Side-chain swaps in a minibinder against a Phenylobacterium cupredoxin-domain protein

The target is a cupredoxin domain-containing protein from Phenylobacterium, and the sequence here may be just one domain of it. The site is mostly loops, with one helical residue at the edge.

Target sequence: MAIHRRGLMLSAAAAAALPPLAHAQADEPVLVTIPKTRTAFEPGEVTITSGQTVRWRNRSIVEHSVVCDPTQPKDPASSALPDGAKPFDSGPFKDGATFEHRFETPGTYVYFCREHEGMGMVGKVIVTA

Starting binder, 63 residues: QSQKGMSKEEREAYEFRQLMIREYRSLRKKGGKKNLKKAKKLLDYLLENFPNNPVLRKLKKEQ

Predicted starting complex, target first:
């Protein structure tokens, strides 16, 4: 009687090939803050995996927005979407309010604050598979 | 020190103050009870966060 350890190793390897459960890893949003006294996204760049959510919190009394839509900025450098991604637009929010977006399509997202594009208020989300 | 440019955070704070001072002055120019109340709230917010800024102190005296 010979137990074939390669079969067990292949079963373990097949289990290792299964991706981590996305819900367990992606259930806590990644936070980006708009500070009380700066027209900025902090951090200005985040890297996440597909299926993760970013939460923007505006700590300021000043209205800000999160717009990822290449058709909207005055400067084309202010926004970009990967092929196949849907644009999104938070509308204005302030006073500790939040906006969330779940990212599915891998690639680089460049977004901006509609109200403060002219001040260079631009951010980036890098989504990896 | 004095010859070194502003940090990113300092420049962003400076740009924020300039933007908000412009908004403050716009609200004052529009006038009316609602806009003047908003202007005062905005200036108080700026002074809370930048208490020693000479432009803001001058604006406070002019209110």
């Amino acid at each position: 009687m010979a137990i074939h350890r390669r079969g067990l190793m292949l079963s373990a390897a097949a289990a290792a090939a299964l991706p981590p459960l996305a819900h367990a890893q992606a259930d806590e949003p990644v936070l980006v803050t708009i500070p009380k006294t700066r027209t900025a996204f902090e951090p200005g760049e985040v890297t996440i995996t597909s299926g993760q959510t970013v939460r923007w919190r505006n700590r300021s009394i000043v209205e800000h927005s999160v717009v990822c839509d290449p058709t909207q900025p005055k400067d084309p450098a202010s926004s970009a979407l990967p092929d196949g991604a849907k644009p999104f637009d938070s509308g204005p929010f302030k006073d500790g309010a939040t906006f969330e977006h779940r990212f599915e399509t891998p690639g680089t997202y460049v977004y901006f604050c509609r109200e403060h594009e002219g001040m260079g208020m631009v951010g980036k989300v890098i989504v990896t598979a | 020190q004095s010859q070194k440019g502003m940090s990113k955070e300092e420049r962003e704070a400076y740009e924020f103050r300039q933007l908000m001072i412009r908004e403050y002055r716009s609200l004052r120019k529009k006038g009316g009870k609602k806009n003047l109340k908003k202007a005062k709230k905005l200036l108080d917010y700026l002074l809370e966060n930048f208490p020693n800024n000479p432009v803001l102190r001058k604006l406070k005296k002019e209110q």

All the structures and binding effects here are computed, and none has been measured.

On the target, the site takes in the loop from K36 to A40, the loop from R59 to V62, H116 and the helical M119. The binder's first helix starts with E9 and E12 against target R38, E15 against M119, F16 across T37, R38 and V62, and M20 against V62. From its second helix, Y45 meets target K36 and I61, while N49 and the following loop residue, F50, meet T37. Every swap is in the binder, and each mutant is built on the running best, initially the starting design.

The E9P mutant has been compared with the running best, and its predicted binding is equivalent. Proline rests against target R38 as glutamate did. It usually disrupts helices, but is probably tolerated this near the start of one. E9 stays.

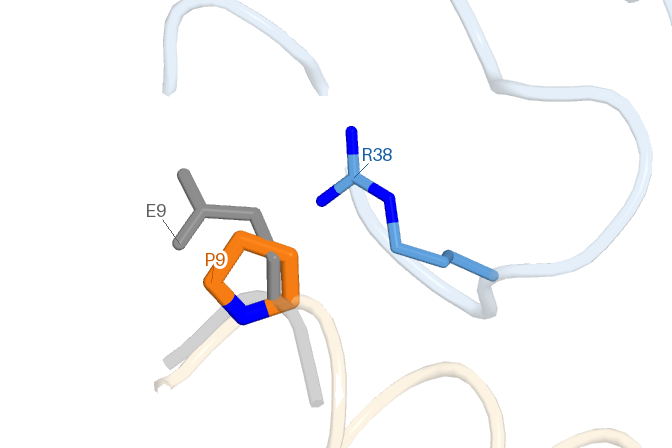
E9P beside target R38, with the old side chain gray, the new one orange and the target's residues blue. In every panel, a dashed line is a polar contact in that particular model; some don't hold up in repeat predictions, and the text doesn't count them.

The E9L, M20R, L42F mutant is predicted to bind far more weakly than the running best. It cannot be placed reliably on the target, so there are no new contacts to read. Binder M20 lay against target V62, and binder L42 grazed I61. Charge or extra bulk beside that hydrophobic pair could be the trouble, but the swaps can't be separated, and all are dropped.

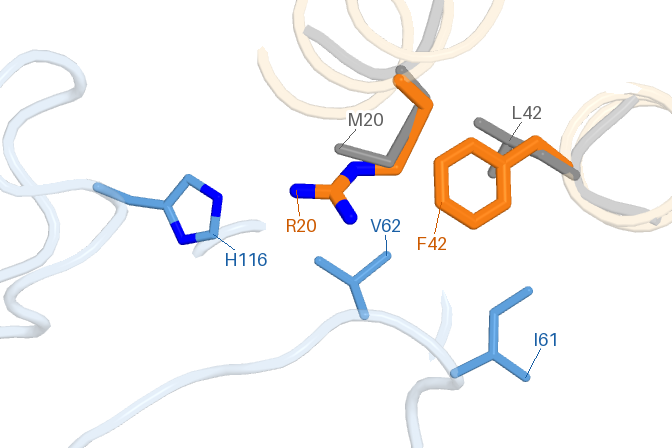
M20R and L42F laid onto the earlier design's pose, with target I61, V62 and H116.

Consider E9Y, E12D and A13Q, which together are predicted to leave binding about the same. Binder Y9 and D12 both touch target R38, though the shorter aspartate loses E12's salt bridge. Q13 leans on R38 and hydrogen-bonds to target T37, which alanine hardly reached. A gain may be offsetting a loss. None is kept.

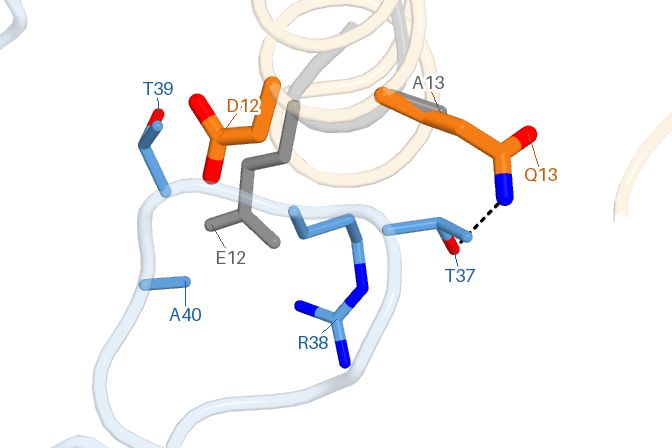
E12D and A13Q with target T37, R38, T39 and A40.

Set against the running best, E15Q comes out with better predicted binding. Both side chains lie against target M119, so the contacts don't explain it. Plausibly a neutral amide is easier than a carboxylate to shield from water beside a methionine. Q15 carries forward.

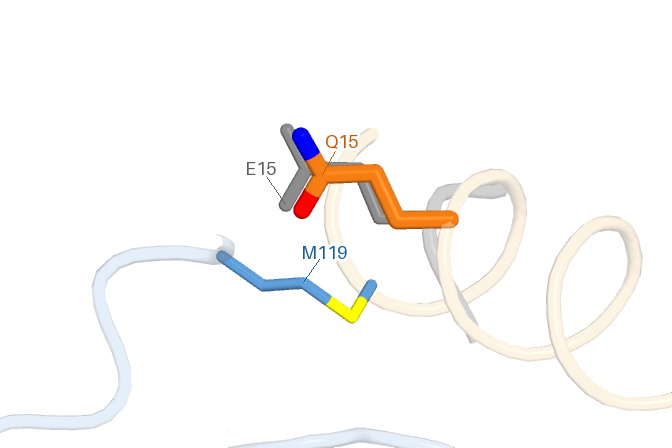
E15Q beside target M119.

The A13E mutant is expected to bind more strongly than the running best. Alanine only brushed target T37 and R38, whereas glutamate reaches far enough to hydrogen-bond with T37. Its charge may also suit the nearby R38, although no salt bridge appears. E13 is kept.

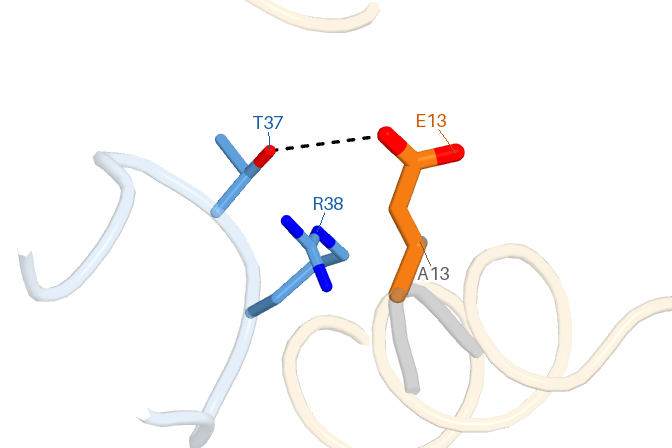
A13E with target T37 and R38.

Now take E12Q, L19M and N49H, which as a set improve predicted binding. Binder Q12 trades the salt bridge with target R38 for a hydrogen bond and loses contact with A40. Where L19 met only target H116, the longer, flexible M19 also reaches T39, V62 and M119. H49 keeps the asparagine's contact with target T37 and adds K36. No single swap can claim the gain, and all three carry forward.

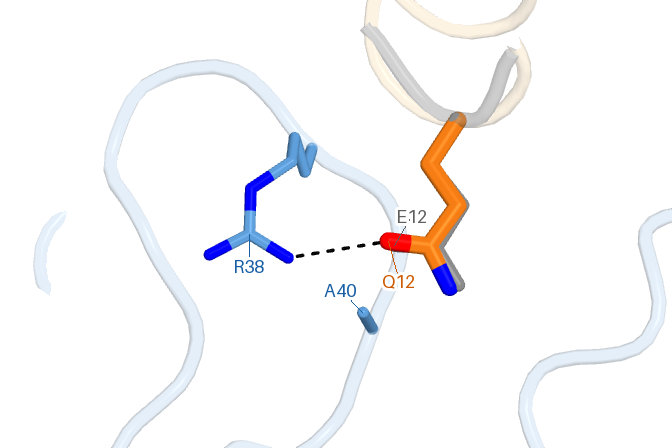
E12Q with target R38 and A40.

The E13R, F16V, F50K mutant has been weighed against the running best, and its computed binding is far worse. No dependable bound arrangement emerges. By this stage binder E13 only skims target T37 and R38, but F16 covers both along with V62, and F50 rests on T37. Removing both rings while adding positive charge near target K36 and R38 gives several possible causes. The set is discarded.

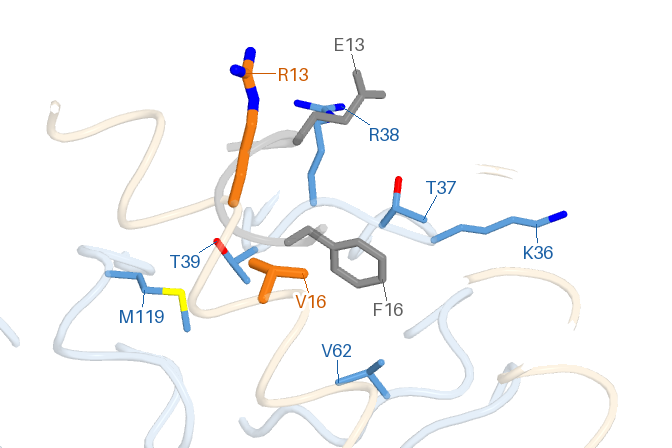
F16V and E13R with target K36, T37, R38, T39, V62 and M119.

The E9V, E13G, F16L mutant should, by prediction, bind much more weakly than the running best. The contacts give little warning: binder V9 still meets target R38, G13 remains marginal, and L16 keeps phenylalanine's partners and adds T39. That target residue also gains binder Q12 and loses M19. Glycine may destabilize the helix, or leucine may fill the space less well than a flat ring. The running best stands.

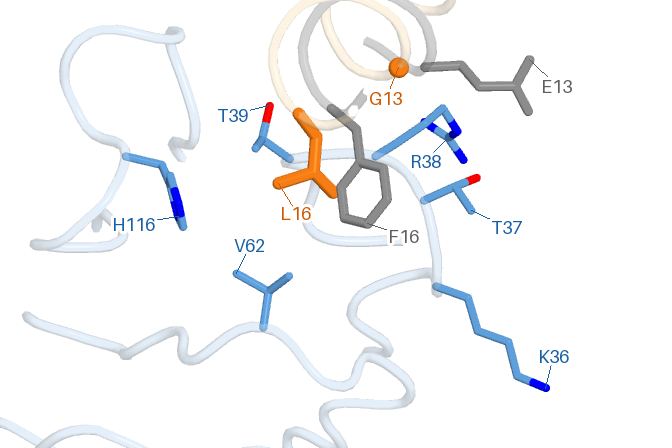
F16L and E13G with target K36, T37, R38, T39, V62 and H116.

Consider F16Q alone, which sharply worsens predicted binding. The ring sat between target T37, R38 and V62, and with glutamine there the binder finds no convincing placement. This isolates position 16. Alongside the valine and leucine mutants, it suggests a need for a broad hydrophobic face bridging the two target loops. F16 stays.

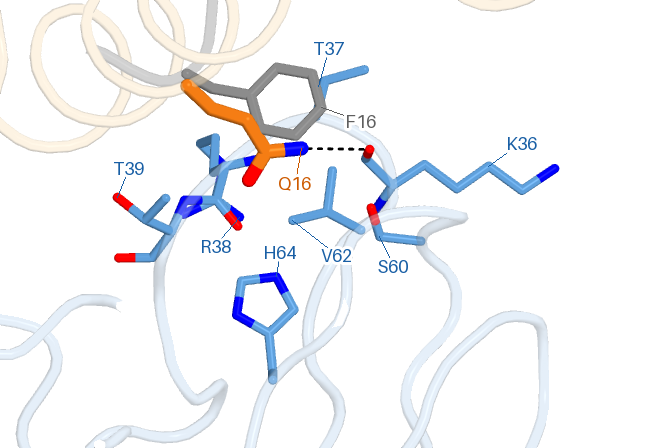
F16Q with target K36, T37, R38, T39, S60, V62 and H64.

Compared with the running best, Y45L is judged far worse in modelled binding. Tyrosine lay against target K36 and I61 and hydrogen-bonded to the K36 backbone, while leucine keeps only I61. Elsewhere, binder F16 picks up I61 and M19 loses target T39. Leucine seems too short to span the loops and has no group to make the bond, so Y45 remains.

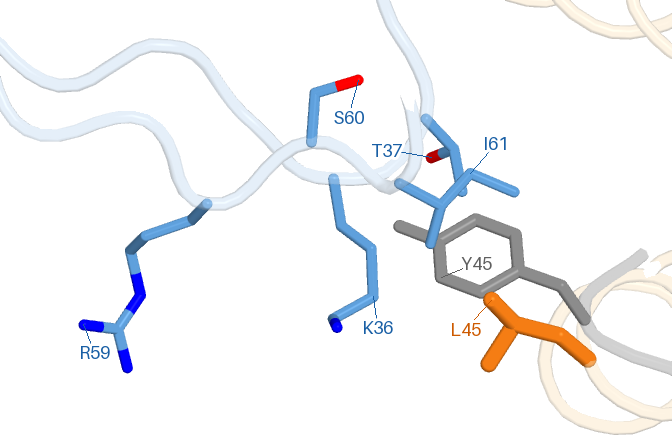
Y45L with target K36, T37, R59, S60 and I61.

The M20T mutant is predicted to show stronger binding than the running best. Methionine was touching target I61 and V62, and threonine just grazes V62, while binder K41 now settles against I61. Perhaps the smaller side chain relieves crowding, which would also fit the poor showing of the mutant containing M20R. T20 carries forward.

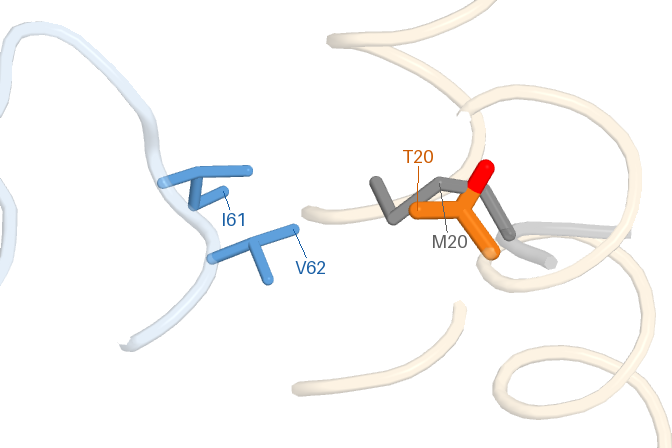
M20T beside target I61 and V62.

Next is Y45F, which weakens binding in the prediction. The ring still meets target K36 and I61 and adds T37, but the backbone hydrogen bond goes with the hydroxyl, and binder K41 leaves I61. The penalty is milder than leucine's, though on a different running best, suggesting that both ring and hydroxyl contribute. Y45 is retained.

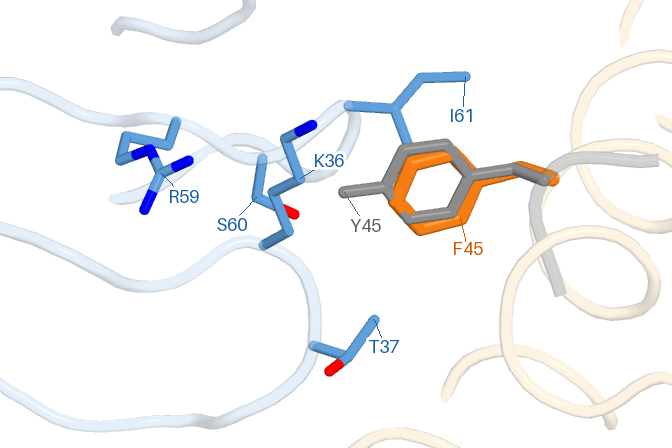
Y45F with target K36, T37, R59, S60 and I61.

The H49T mutant has been assessed against the running best, and its predicted binding is worse. Histidine covered target K36 and T37, whereas threonine reaches only T37, and binder K41 again loses I61. Reaching K36 probably matters, since the earlier asparagine also fell short of it. H49 stays.

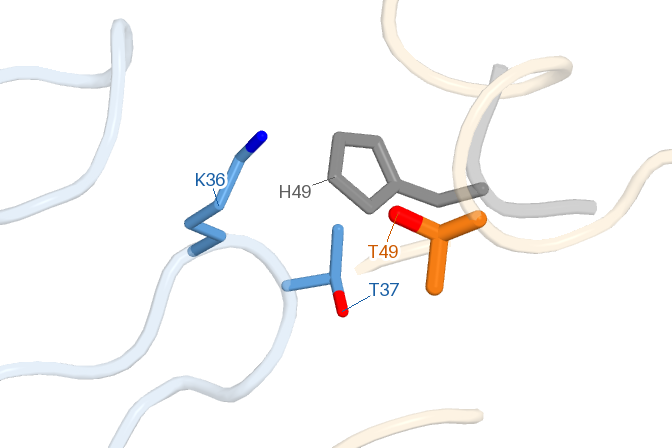
H49T with target K36 and T37.

The M19T mutant is expected to bind on par with the running best. Threonine keeps target H116 and M119 but gives up T39 and V62, so methionine's extra reach appears dispensable. Binder K41 loses target I61 here too, which cautions against blaming that contact for the two preceding results. M19 stays.

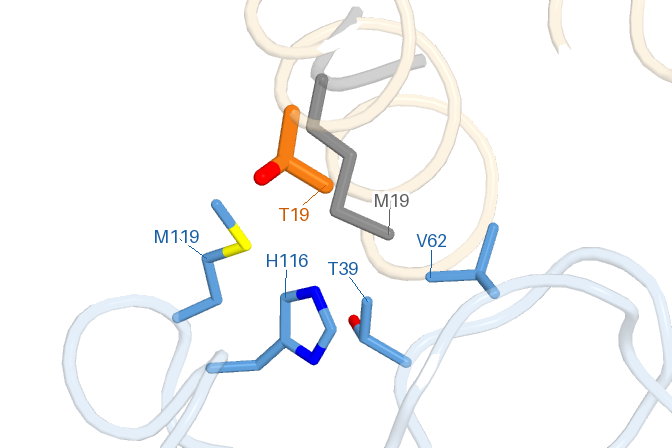
M19T with target T39, V62, H116 and M119.

Consider E9A, which leaves predicted binding essentially alone. Glutamate lay along target R38 and alanine scarcely reaches it, so that contact seems to be worth little. The swap isn't adopted.

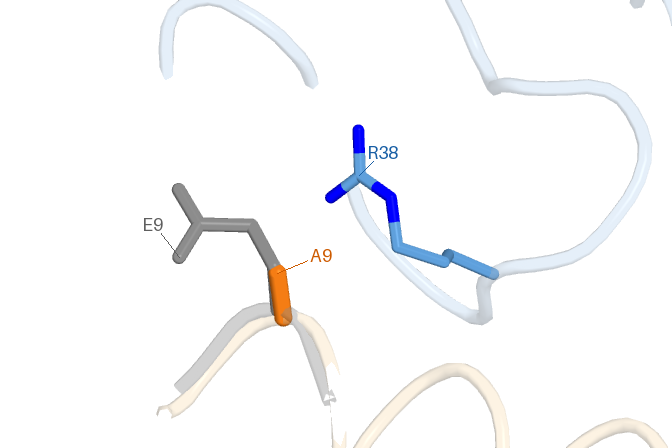
E9A beside target R38.

Against the running best, E9D is judged equivalent in computed binding. Aspartate keeps the contact with target R38 and adds a salt bridge, but also comes close to the target's negatively charged E42. The two effects may cancel, or this position may simply count for little. E9 remains.

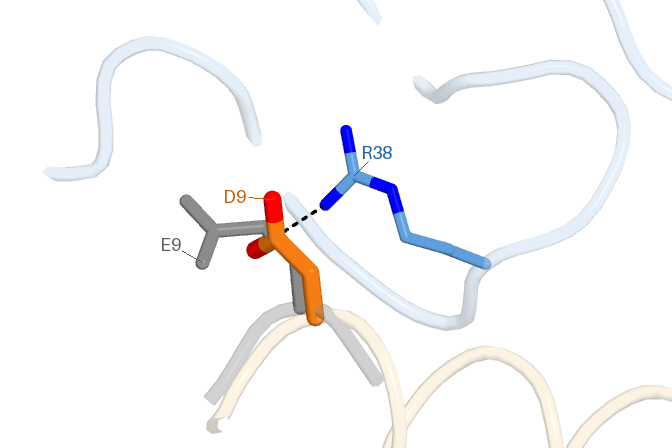
E9D beside target R38.

The E9Y mutant is expected to bind about as well as the running best. Tyrosine lies against target R38, as glutamate does. Aromatic rings can stack well on arginine, but no benefit shows here, and the swap is dropped.

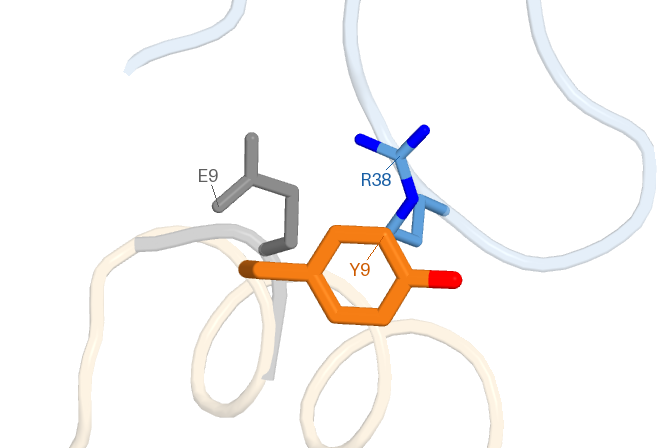
E9Y beside target R38.

Take E9I, K41R and F50R, which together worsen predicted binding. Binder I9 still meets target R38 and R41 still meets I61, but R50 has no lasting contact where phenylalanine rested on T37. That makes F50R the likeliest cause, though it is not isolated. None is kept.

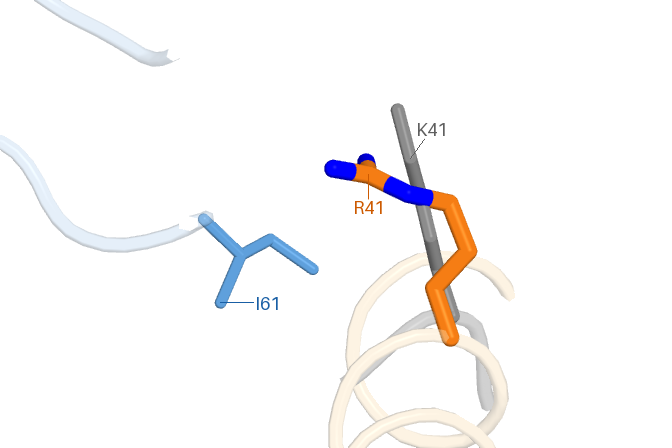
K41R beside target I61.

The best design overall carries E12Q, A13E, E15Q, L19M, M20T and N49H. It is predicted to bind far better than the start, with a confidently modelled interface.

Final sequence: QSQKGMSKEERQEYQFRQMTIREYRSLRKKGGKKNLKKAKKLLDYLLEHFPNNPVLRKLKKEQ

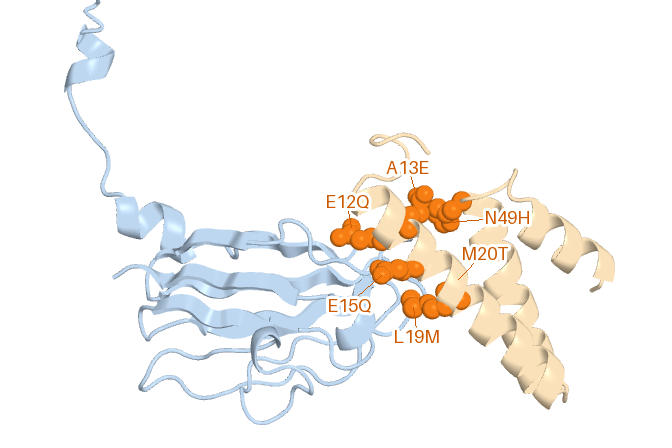
The final complex, with the target pale blue, the binder pale orange and the side chains that differ from the start as orange spheres.

The predictions favor a binder built around two aromatics: phenylalanine at 16, spread over target K36 to T39 and V62, and tyrosine at 45, spanning K36 and I61 with its hydroxyl on the K36 backbone. Around those, they favor histidine at 49 to reach target K36 and T37, neutral glutamine at 15 beside M119, and a small threonine at 20 near V62. Glutamate at 13 is preferred to alanine, although its hydrogen bond doesn't persist. Q12 against target R38 and F50 against T37 are worth keeping, on evidence from combined swaps only. Position 19 accepts methionine or threonine by target H116 and M119, and position 9 tolerates very different side chains.

The predictions argue against replacing the ring at 16 or 45, removing the Y45 hydroxyl, or shortening 49. More tentatively, avoid positive charge at 13, 20 or 50, since every mutant that put it there has weaker predicted binding, though always alongside other swaps.